Design review of a minibinder against a flavodoxin-like protein

The binder covered a surface made of a histidine-bearing loop, a nonpolar stretch of phenylalanine, leucine and proline, and a helix carrying both acidic and basic side chains. This surface belonged to a flavodoxin-like domain-containing protein from Candidatus Rokubacteria bacterium. All structures and binding outcomes here were computational estimates, and none was measured.

Target sequence: MQAVAGLGPRRPRRACGERGNTGLDTPIHVVAVVASQAGGNTDRLVGRVLEAARDSQAGVTVAAIHLGAGPLDQARVDGYVQSLAGADAVVLGTPMYRSTYAAVLKELLERVPRGGPSERFEGPLRAKAVAIVATGGSHHHFLGADPLIDLLVRYFGAYVVPPVLYGVIRSSGGDAPMDPGLADDAGRFGRALVALARAIKSDERLGDARAQI

Starting sequence of the 73-residue minibinder: SKIDRLTKEFERFLDELEENAGKFSDLTLSYRFYLQQKRITKSFLKSGDDNEEELDKLHEFATRRFREILRNR

In the starting model, the binder's second helix lay across the target's Phe142, Leu143, Pro162 and Pro163, with binder Tyr34 hydrogen bonding to target Asp146. Its third helix ran from the target's His139 and His140 to Asp179 and Asp185. Each round edited the best binder so far, called the parent sequence. Edited residues always belonged to the binder, and the partners named for them belonged to the target.

Round 1 introduced Tyr31 to Leu, Lys38 to Ile and Leu55 to Asn, and predicted binding weakened sharply. In the second helix, Tyr31 had rested on Pro162, and Lys38 had lain against Leu143 while forming a salt bridge with Asp146. Leu55, in the third helix, had touched His140. The variant could not be placed reliably, so its contacts were unknown. Isoleucine could not supply lysine's charge and asparagine offered less nonpolar surface than leucine, but no single edit could be blamed.

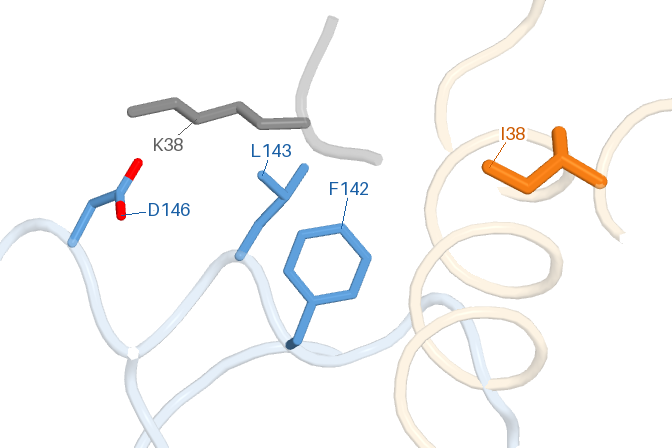
Lys38 to Ile, overlaid on the parent pose near target Phe142, Leu143 and Asp146, with the old side chain gray, the new one orange and target residues blue. The close-ups each come from a single predicted structure, whose polar contacts are dashed; the discussion ignores those that don't recur across predictions.

In round 2, the variant with Asp26 to Gln, Asp56 to Trp and Arg67 to Val was a far weaker predicted binder than the parent sequence. Asp26, in the second helix, had touched Arg188. In the third helix, Asp56 had fitted against Ser138 and His139, hydrogen bonding to the His139 backbone and pairing with Arg170, while Arg67 had formed salt bridges with Asp179 and Asp185. No dependable pose emerged, plausibly because the edits removed complementary charges at both ends of the site and put a bulky ring against the loop.

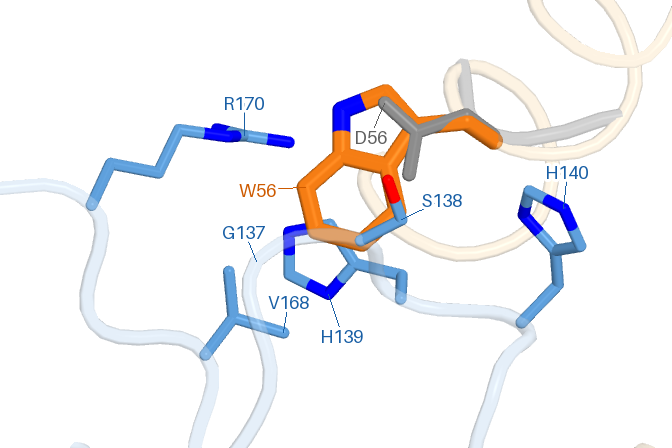
Asp56 to Trp, overlaid on the parent pose near target Ser138, His139, His140 and Arg170.

The round 3 binder, with Glu52 to Ile and Asp56 to Tyr, underperformed the parent sequence by a wide predicted margin. Its placement was uncertain. Glu52, in the third helix, had only grazed His140, so Asp56 was the likelier cause: tyrosine could hardly reproduce a short carboxylate's reach to the loop backbone.

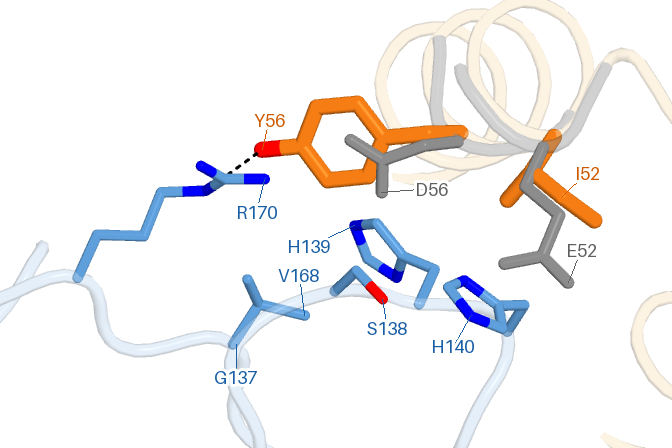
Asp56 to Tyr and Glu52 to Ile near target Ser138, His139, His140 and Arg170.

Round 4 compared Asp26 to His, Glu52 to Lys and Arg67 to Lys with the parent sequence, and the variant was predicted to bind far more weakly. It too lacked a trustworthy pose. Lysine kept the charge at position 67 but lacked arginine's broad guanidinium group, which may have been needed to span Asp179 and Asp185. Removing the acid beside Arg188, or reversing the charge near His140, could also have contributed.

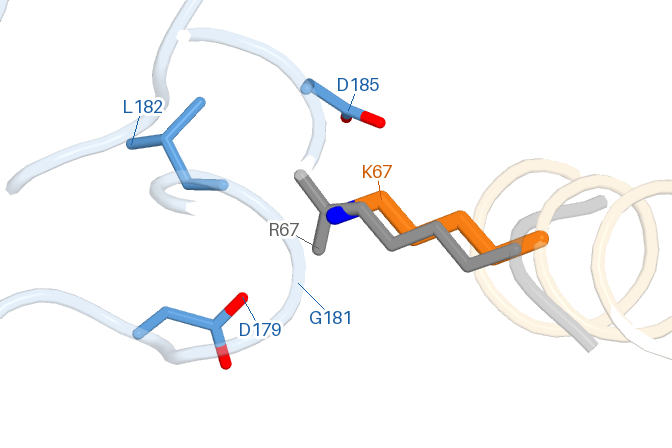
Arg67 to Lys near target Asp179, Gly181, Leu182 and Asp185.

When round 5 introduced His59 to Ile, Glu60 to Lys and Phe66 to Arg, all in the third helix, predicted binding improved. Phe66 had had no regular partner, whereas Arg66 formed a salt bridge with Asp185. Ile59 kept the histidine's contacts with His139 and His140 but lost Phe142, and Lys60 touched His139 as the glutamate had. Elsewhere on the binder, Thr41 reached Phe142, Lys42 reached Leu143, and Asp56 gained a hydrogen bond to the His140 backbone. The new charge pair was an appealing explanation, though it was not tested alone. This variant became the parent sequence.

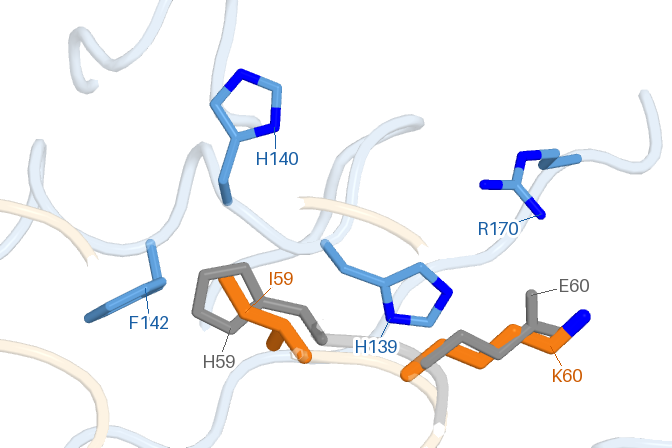
His59 to Ile and Glu60 to Lys near target His139, His140 and Phe142.

In round 6, the variant with Ser30 to Met and Tyr31 to Gln, in the second helix, was a stronger predicted binder than the parent sequence. Serine had touched only Pro163, while methionine extended to Asp185 and Phe189 as well. Gln31 lay against Pro162 and Pro163 as the tyrosine had. The long, flexible methionine probably filled nonpolar space that serine left open, although glutamine's share could not be separated. Both edits were carried forward.

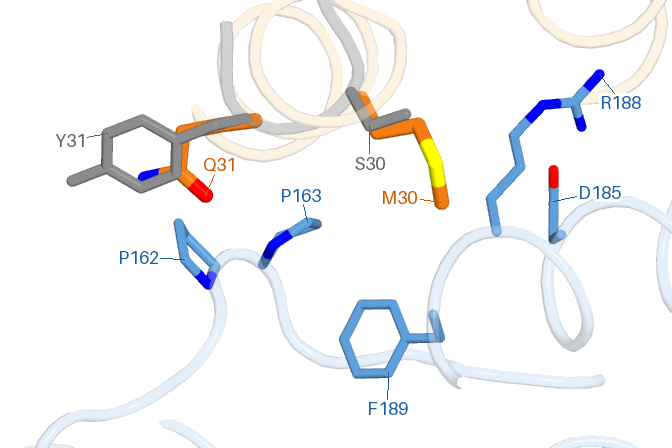
Ser30 to Met and Tyr31 to Gln near target Pro162, Pro163, Asp185 and Phe189.

The round 7 binder, with Lys38 to Arg and Arg67 to Glu, fell far below the parent sequence in predicted binding. No reliable complex was obtained. Arginine at 38 kept the charge that had paired with Asp146, albeit in a bulkier form. Glutamate at 67 put an acid where arginine had bridged Asp179 and Asp185 and rested on Gly181 and Leu182, making repulsion there the more likely explanation.

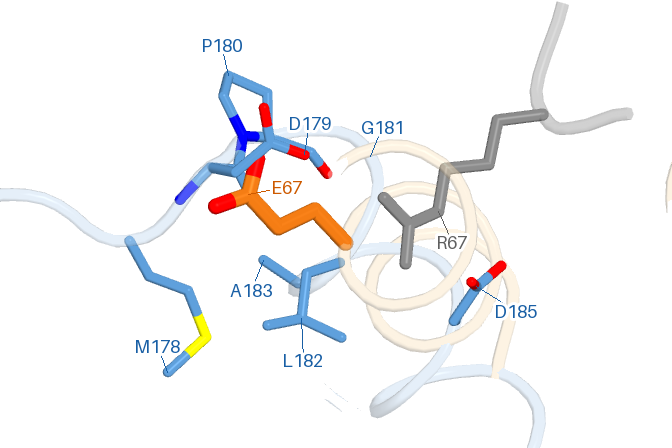
Arg67 to Glu, overlaid on the parent pose near target Asp179, Gly181, Leu182 and Asp185.

Round 8 set Asp26 to Glu, Leu27 to Met and Gln36 to Glu against the parent sequence, and the two were predicted to bind about equally. Glu26 preserved the salt bridge that Asp26 by then made with Arg188. Met27 kept leucine's contacts with Phe189 and Ala192 and added Arg188, while position 36 stayed off the interface. Binder Met30 also reached Arg188, and Asp56 lost its pairing with Arg170. These second-helix edits largely conserved the interface chemistry and were not kept.

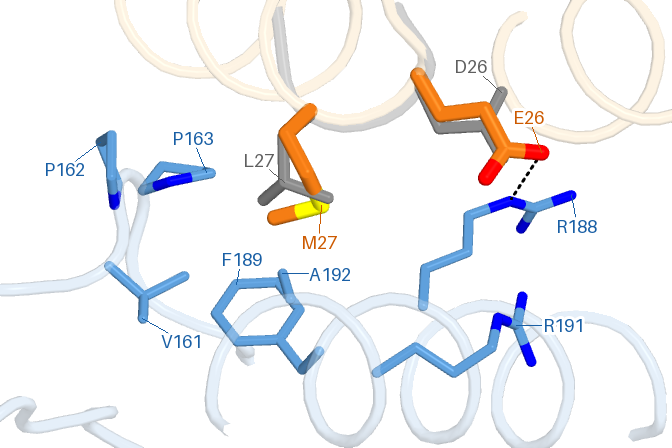
Leu27 to Met and Asp26 to Glu near target Arg188, Phe189 and Ala192.

With Leu27 to His, Asp56 to Leu and Arg67 to Ser introduced in round 9, predicted binding dropped steeply. The variant had no credible pose, but each edit suggested a cost. Histidine brought polarity to the nonpolar Phe189 and Ala192, leucine could not accept hydrogen bonds from the histidine loop, and serine was too short and uncharged to bridge Asp179 and Asp185.

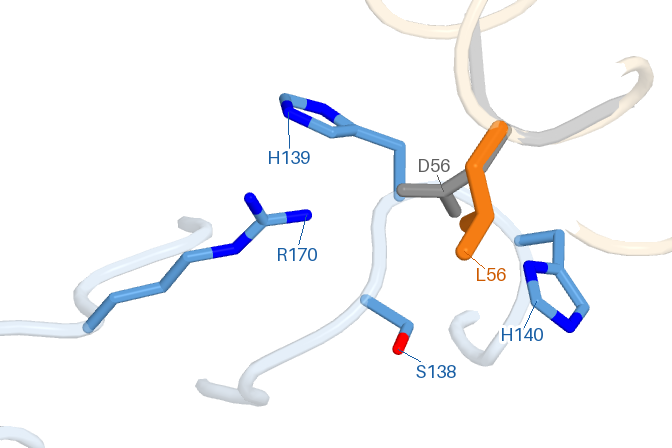
Asp56 to Leu, overlaid on the parent pose near target Ser138, His139, His140 and Arg170.

In round 10, the variant with Leu35 to Val and Glu54 to Arg was essentially no different from the parent sequence in predicted binding. Neither position, in the second and third helices respectively, engaged the target consistently before or after, which probably explained why even a charge reversal passed unnoticed. The parent sequence stayed.

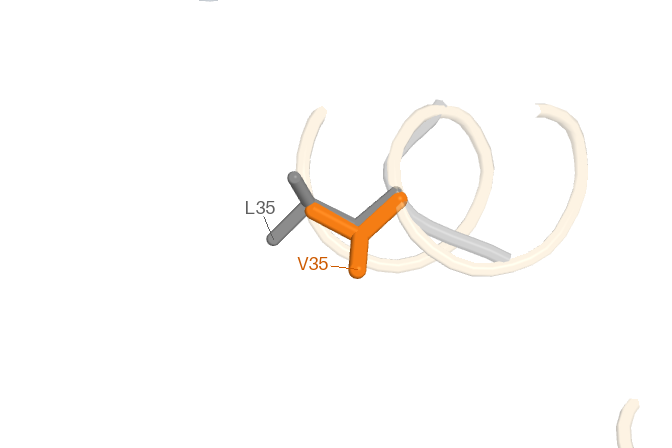
Leu35 to Val, with no target residue close enough to be drawn.

The round 11 binder, with Met30 to Ser, Gln37 to Trp and Leu70 to Ala, was predicted to underperform the parent sequence badly. Its position on the target was unresolved. Serine presumably gave up methionine's reach to Phe189, and alanine shortened a third-helix side chain that had leaned on Arg188. Tryptophan may have crowded Phe142, which Gln37 had touched. Earlier designs had docked with Ser30, so that reversal alone seemed an insufficient explanation.

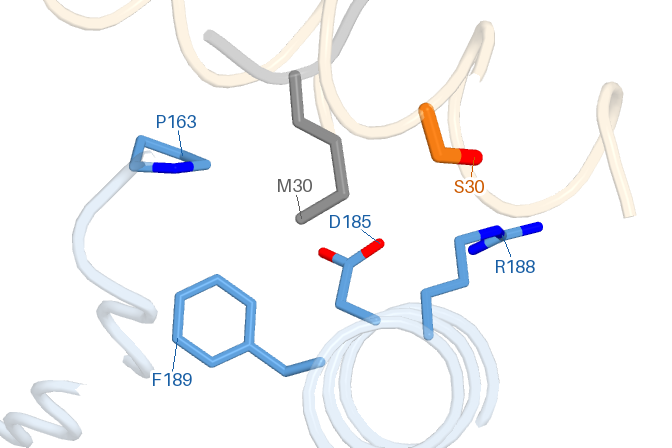
Met30 to Ser, overlaid on the parent pose near target Pro163, Asp185 and Phe189.

Round 12 compared Lys60 to Met and Arg66 to Gln with the parent sequence, and the variant was predicted to bind more weakly. Met60 still touched His139, but Gln66 had no lasting partner. Losing the Asp185 salt bridge was the likely cost, apparently outweighing any relief from moving a positive charge away from Arg188.

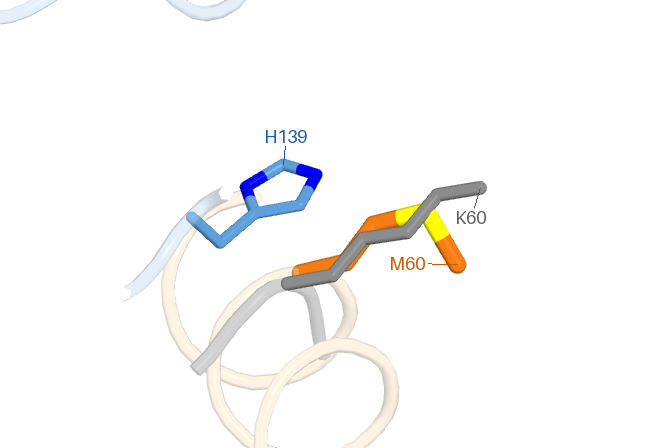
Lys60 to Met beside target His139.

When round 13 introduced Gln31 to Glu, Ser43 to Ala and Lys60 to Glu, predicted binding stayed about the same. Glu31 kept Pro162 but lost Pro163, position 43 remained out of contact, and Glu60 touched His139 as lysine had. Binder Asp56 lost its salt bridge to Arg170. The apparent indifference to charge at 60 suggested that Lys60 had contributed little in round 5. The edits were not kept.

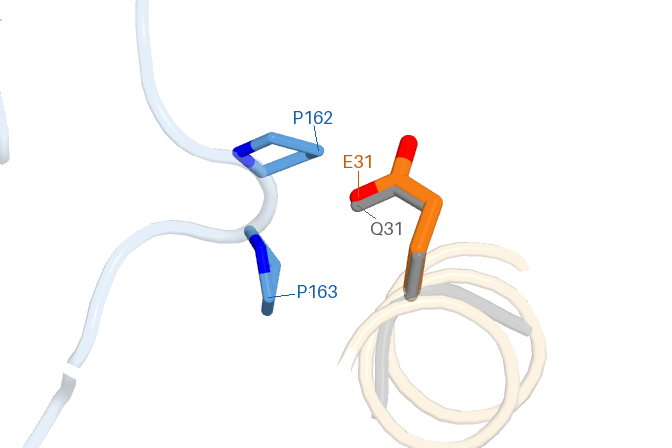
Gln31 to Glu near target Pro162 and Pro163.

In round 14, the variant with Glu52 to Tyr and Arg71 to Gln was comparable to the parent sequence in predicted binding. Glu52 had come to hydrogen bond with His140, and tyrosine replaced that bond with packing. Gln71, late in the third helix, hydrogen bonded to Asp184 where arginine had had no regular partner. Binder Met30 and Tyr34 packed more widely and Arg66 moved away from Arg188, but Asp56 lost Arg170. Gains and losses may have balanced, and the parent sequence was retained.

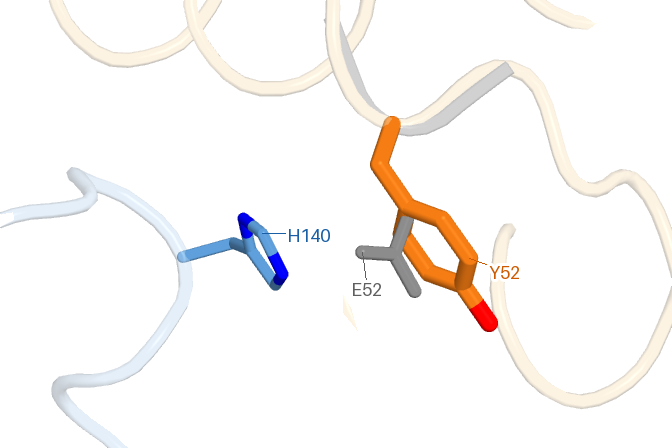
Glu52 to Tyr beside target His140, with the old binder overlaid on the new pose.

The round 15 binder, with Gln37 to Leu and Asp50 to Pro, roughly matched the parent sequence in predicted binding. Leucine rested on Phe142 as glutamine had, with no evident reward for being nonpolar, and position 50 sat in a loop clear of the target. The binder's Glu52 hydrogen bond to His140 and Asp56 salt bridge to Arg170 both disappeared, suggesting that neither was essential. These edits were also set aside.

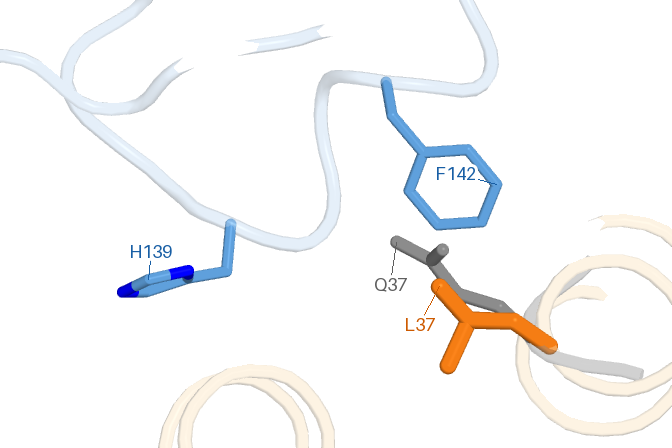
Gln37 to Leu near target His139 and Phe142.

Round 16 set Lys42 to Leu and Asp56 to Gly against the parent sequence, and the variant was predicted to bind more weakly. Leu42, in the second helix, kept lysine's contact with Leu143. Gly56 only brushed His139 and His140, giving up aspartate's hydrogen bonds and salt bridge, and slightly wider packing by binder Met30 and Tyr34 did not compensate. Since the Arg170 pairing had vanished harmlessly before, the lost hydrogen bonds and loop packing were the likelier cause, perhaps along with glycine's poor helix propensity.

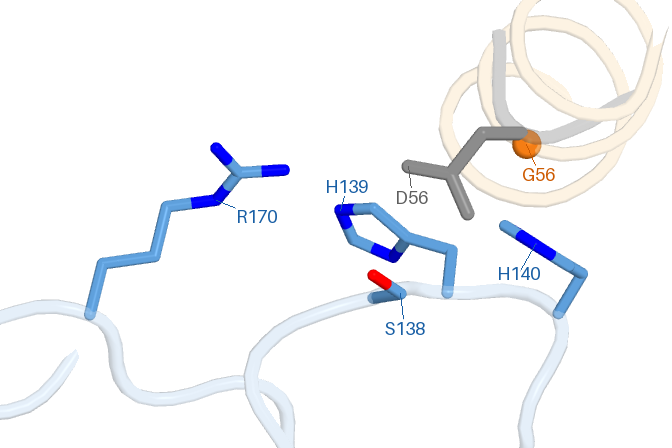
Asp56 to Gly near target Ser138, His139, His140 and Arg170.

The best design overall came from round 6 and carried Ser30 to Met, Tyr31 to Gln, His59 to Ile, Glu60 to Lys and Phe66 to Arg. It was predicted to bind far better than the starting design, with a confidently modelled interface.

Final sequence: SKIDRLTKEFERFLDELEENAGKFSDLTLMQRFYLQQKRITKSFLKSGDDNEEELDKLIKFATRRRREILRNR

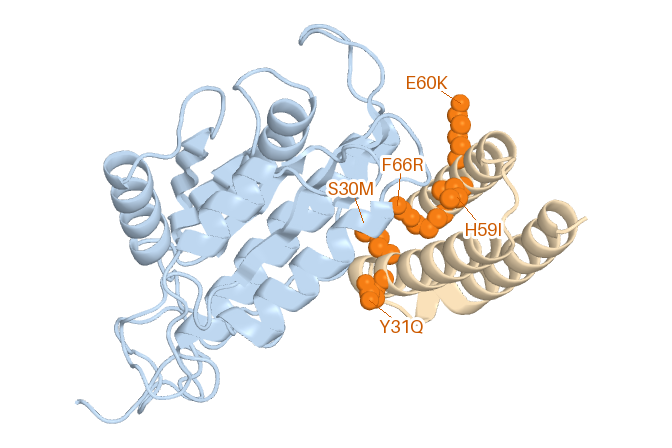
The whole final complex, with the target pale blue, the binder pale orange and side chains differing from the start as orange spheres.

For this target, the predictions favored polar anchors at both ends of the binder's third helix: a small acid at 56 to hydrogen bond with the target's His139 and His140, and arginines at 66 and 67 facing Asp185 and Asp179. Along the second helix, they favored an acid at 26 beside Arg188, leucine or methionine at 27 against Phe189 and Ala192, and methionine at 30 reaching Pro163 and Phe189. Lys38 paired with Asp146, and the never-edited Tyr34 and Thr41 covered Phe142. Glutamine or glutamate served at 31, with isoleucine at 59 against the histidines, while 35, 36, 43, 50, 54 and 60 appeared permissive.

The predictions argued against bulky, nonpolar or absent side chains at 56, removing the charge at 66, and replacing Arg67, even with lysine. Because every edit came in combination, these preferences remained inferences, best supported at 56 and 67, where several different replacements all accompanied weaker predicted binding.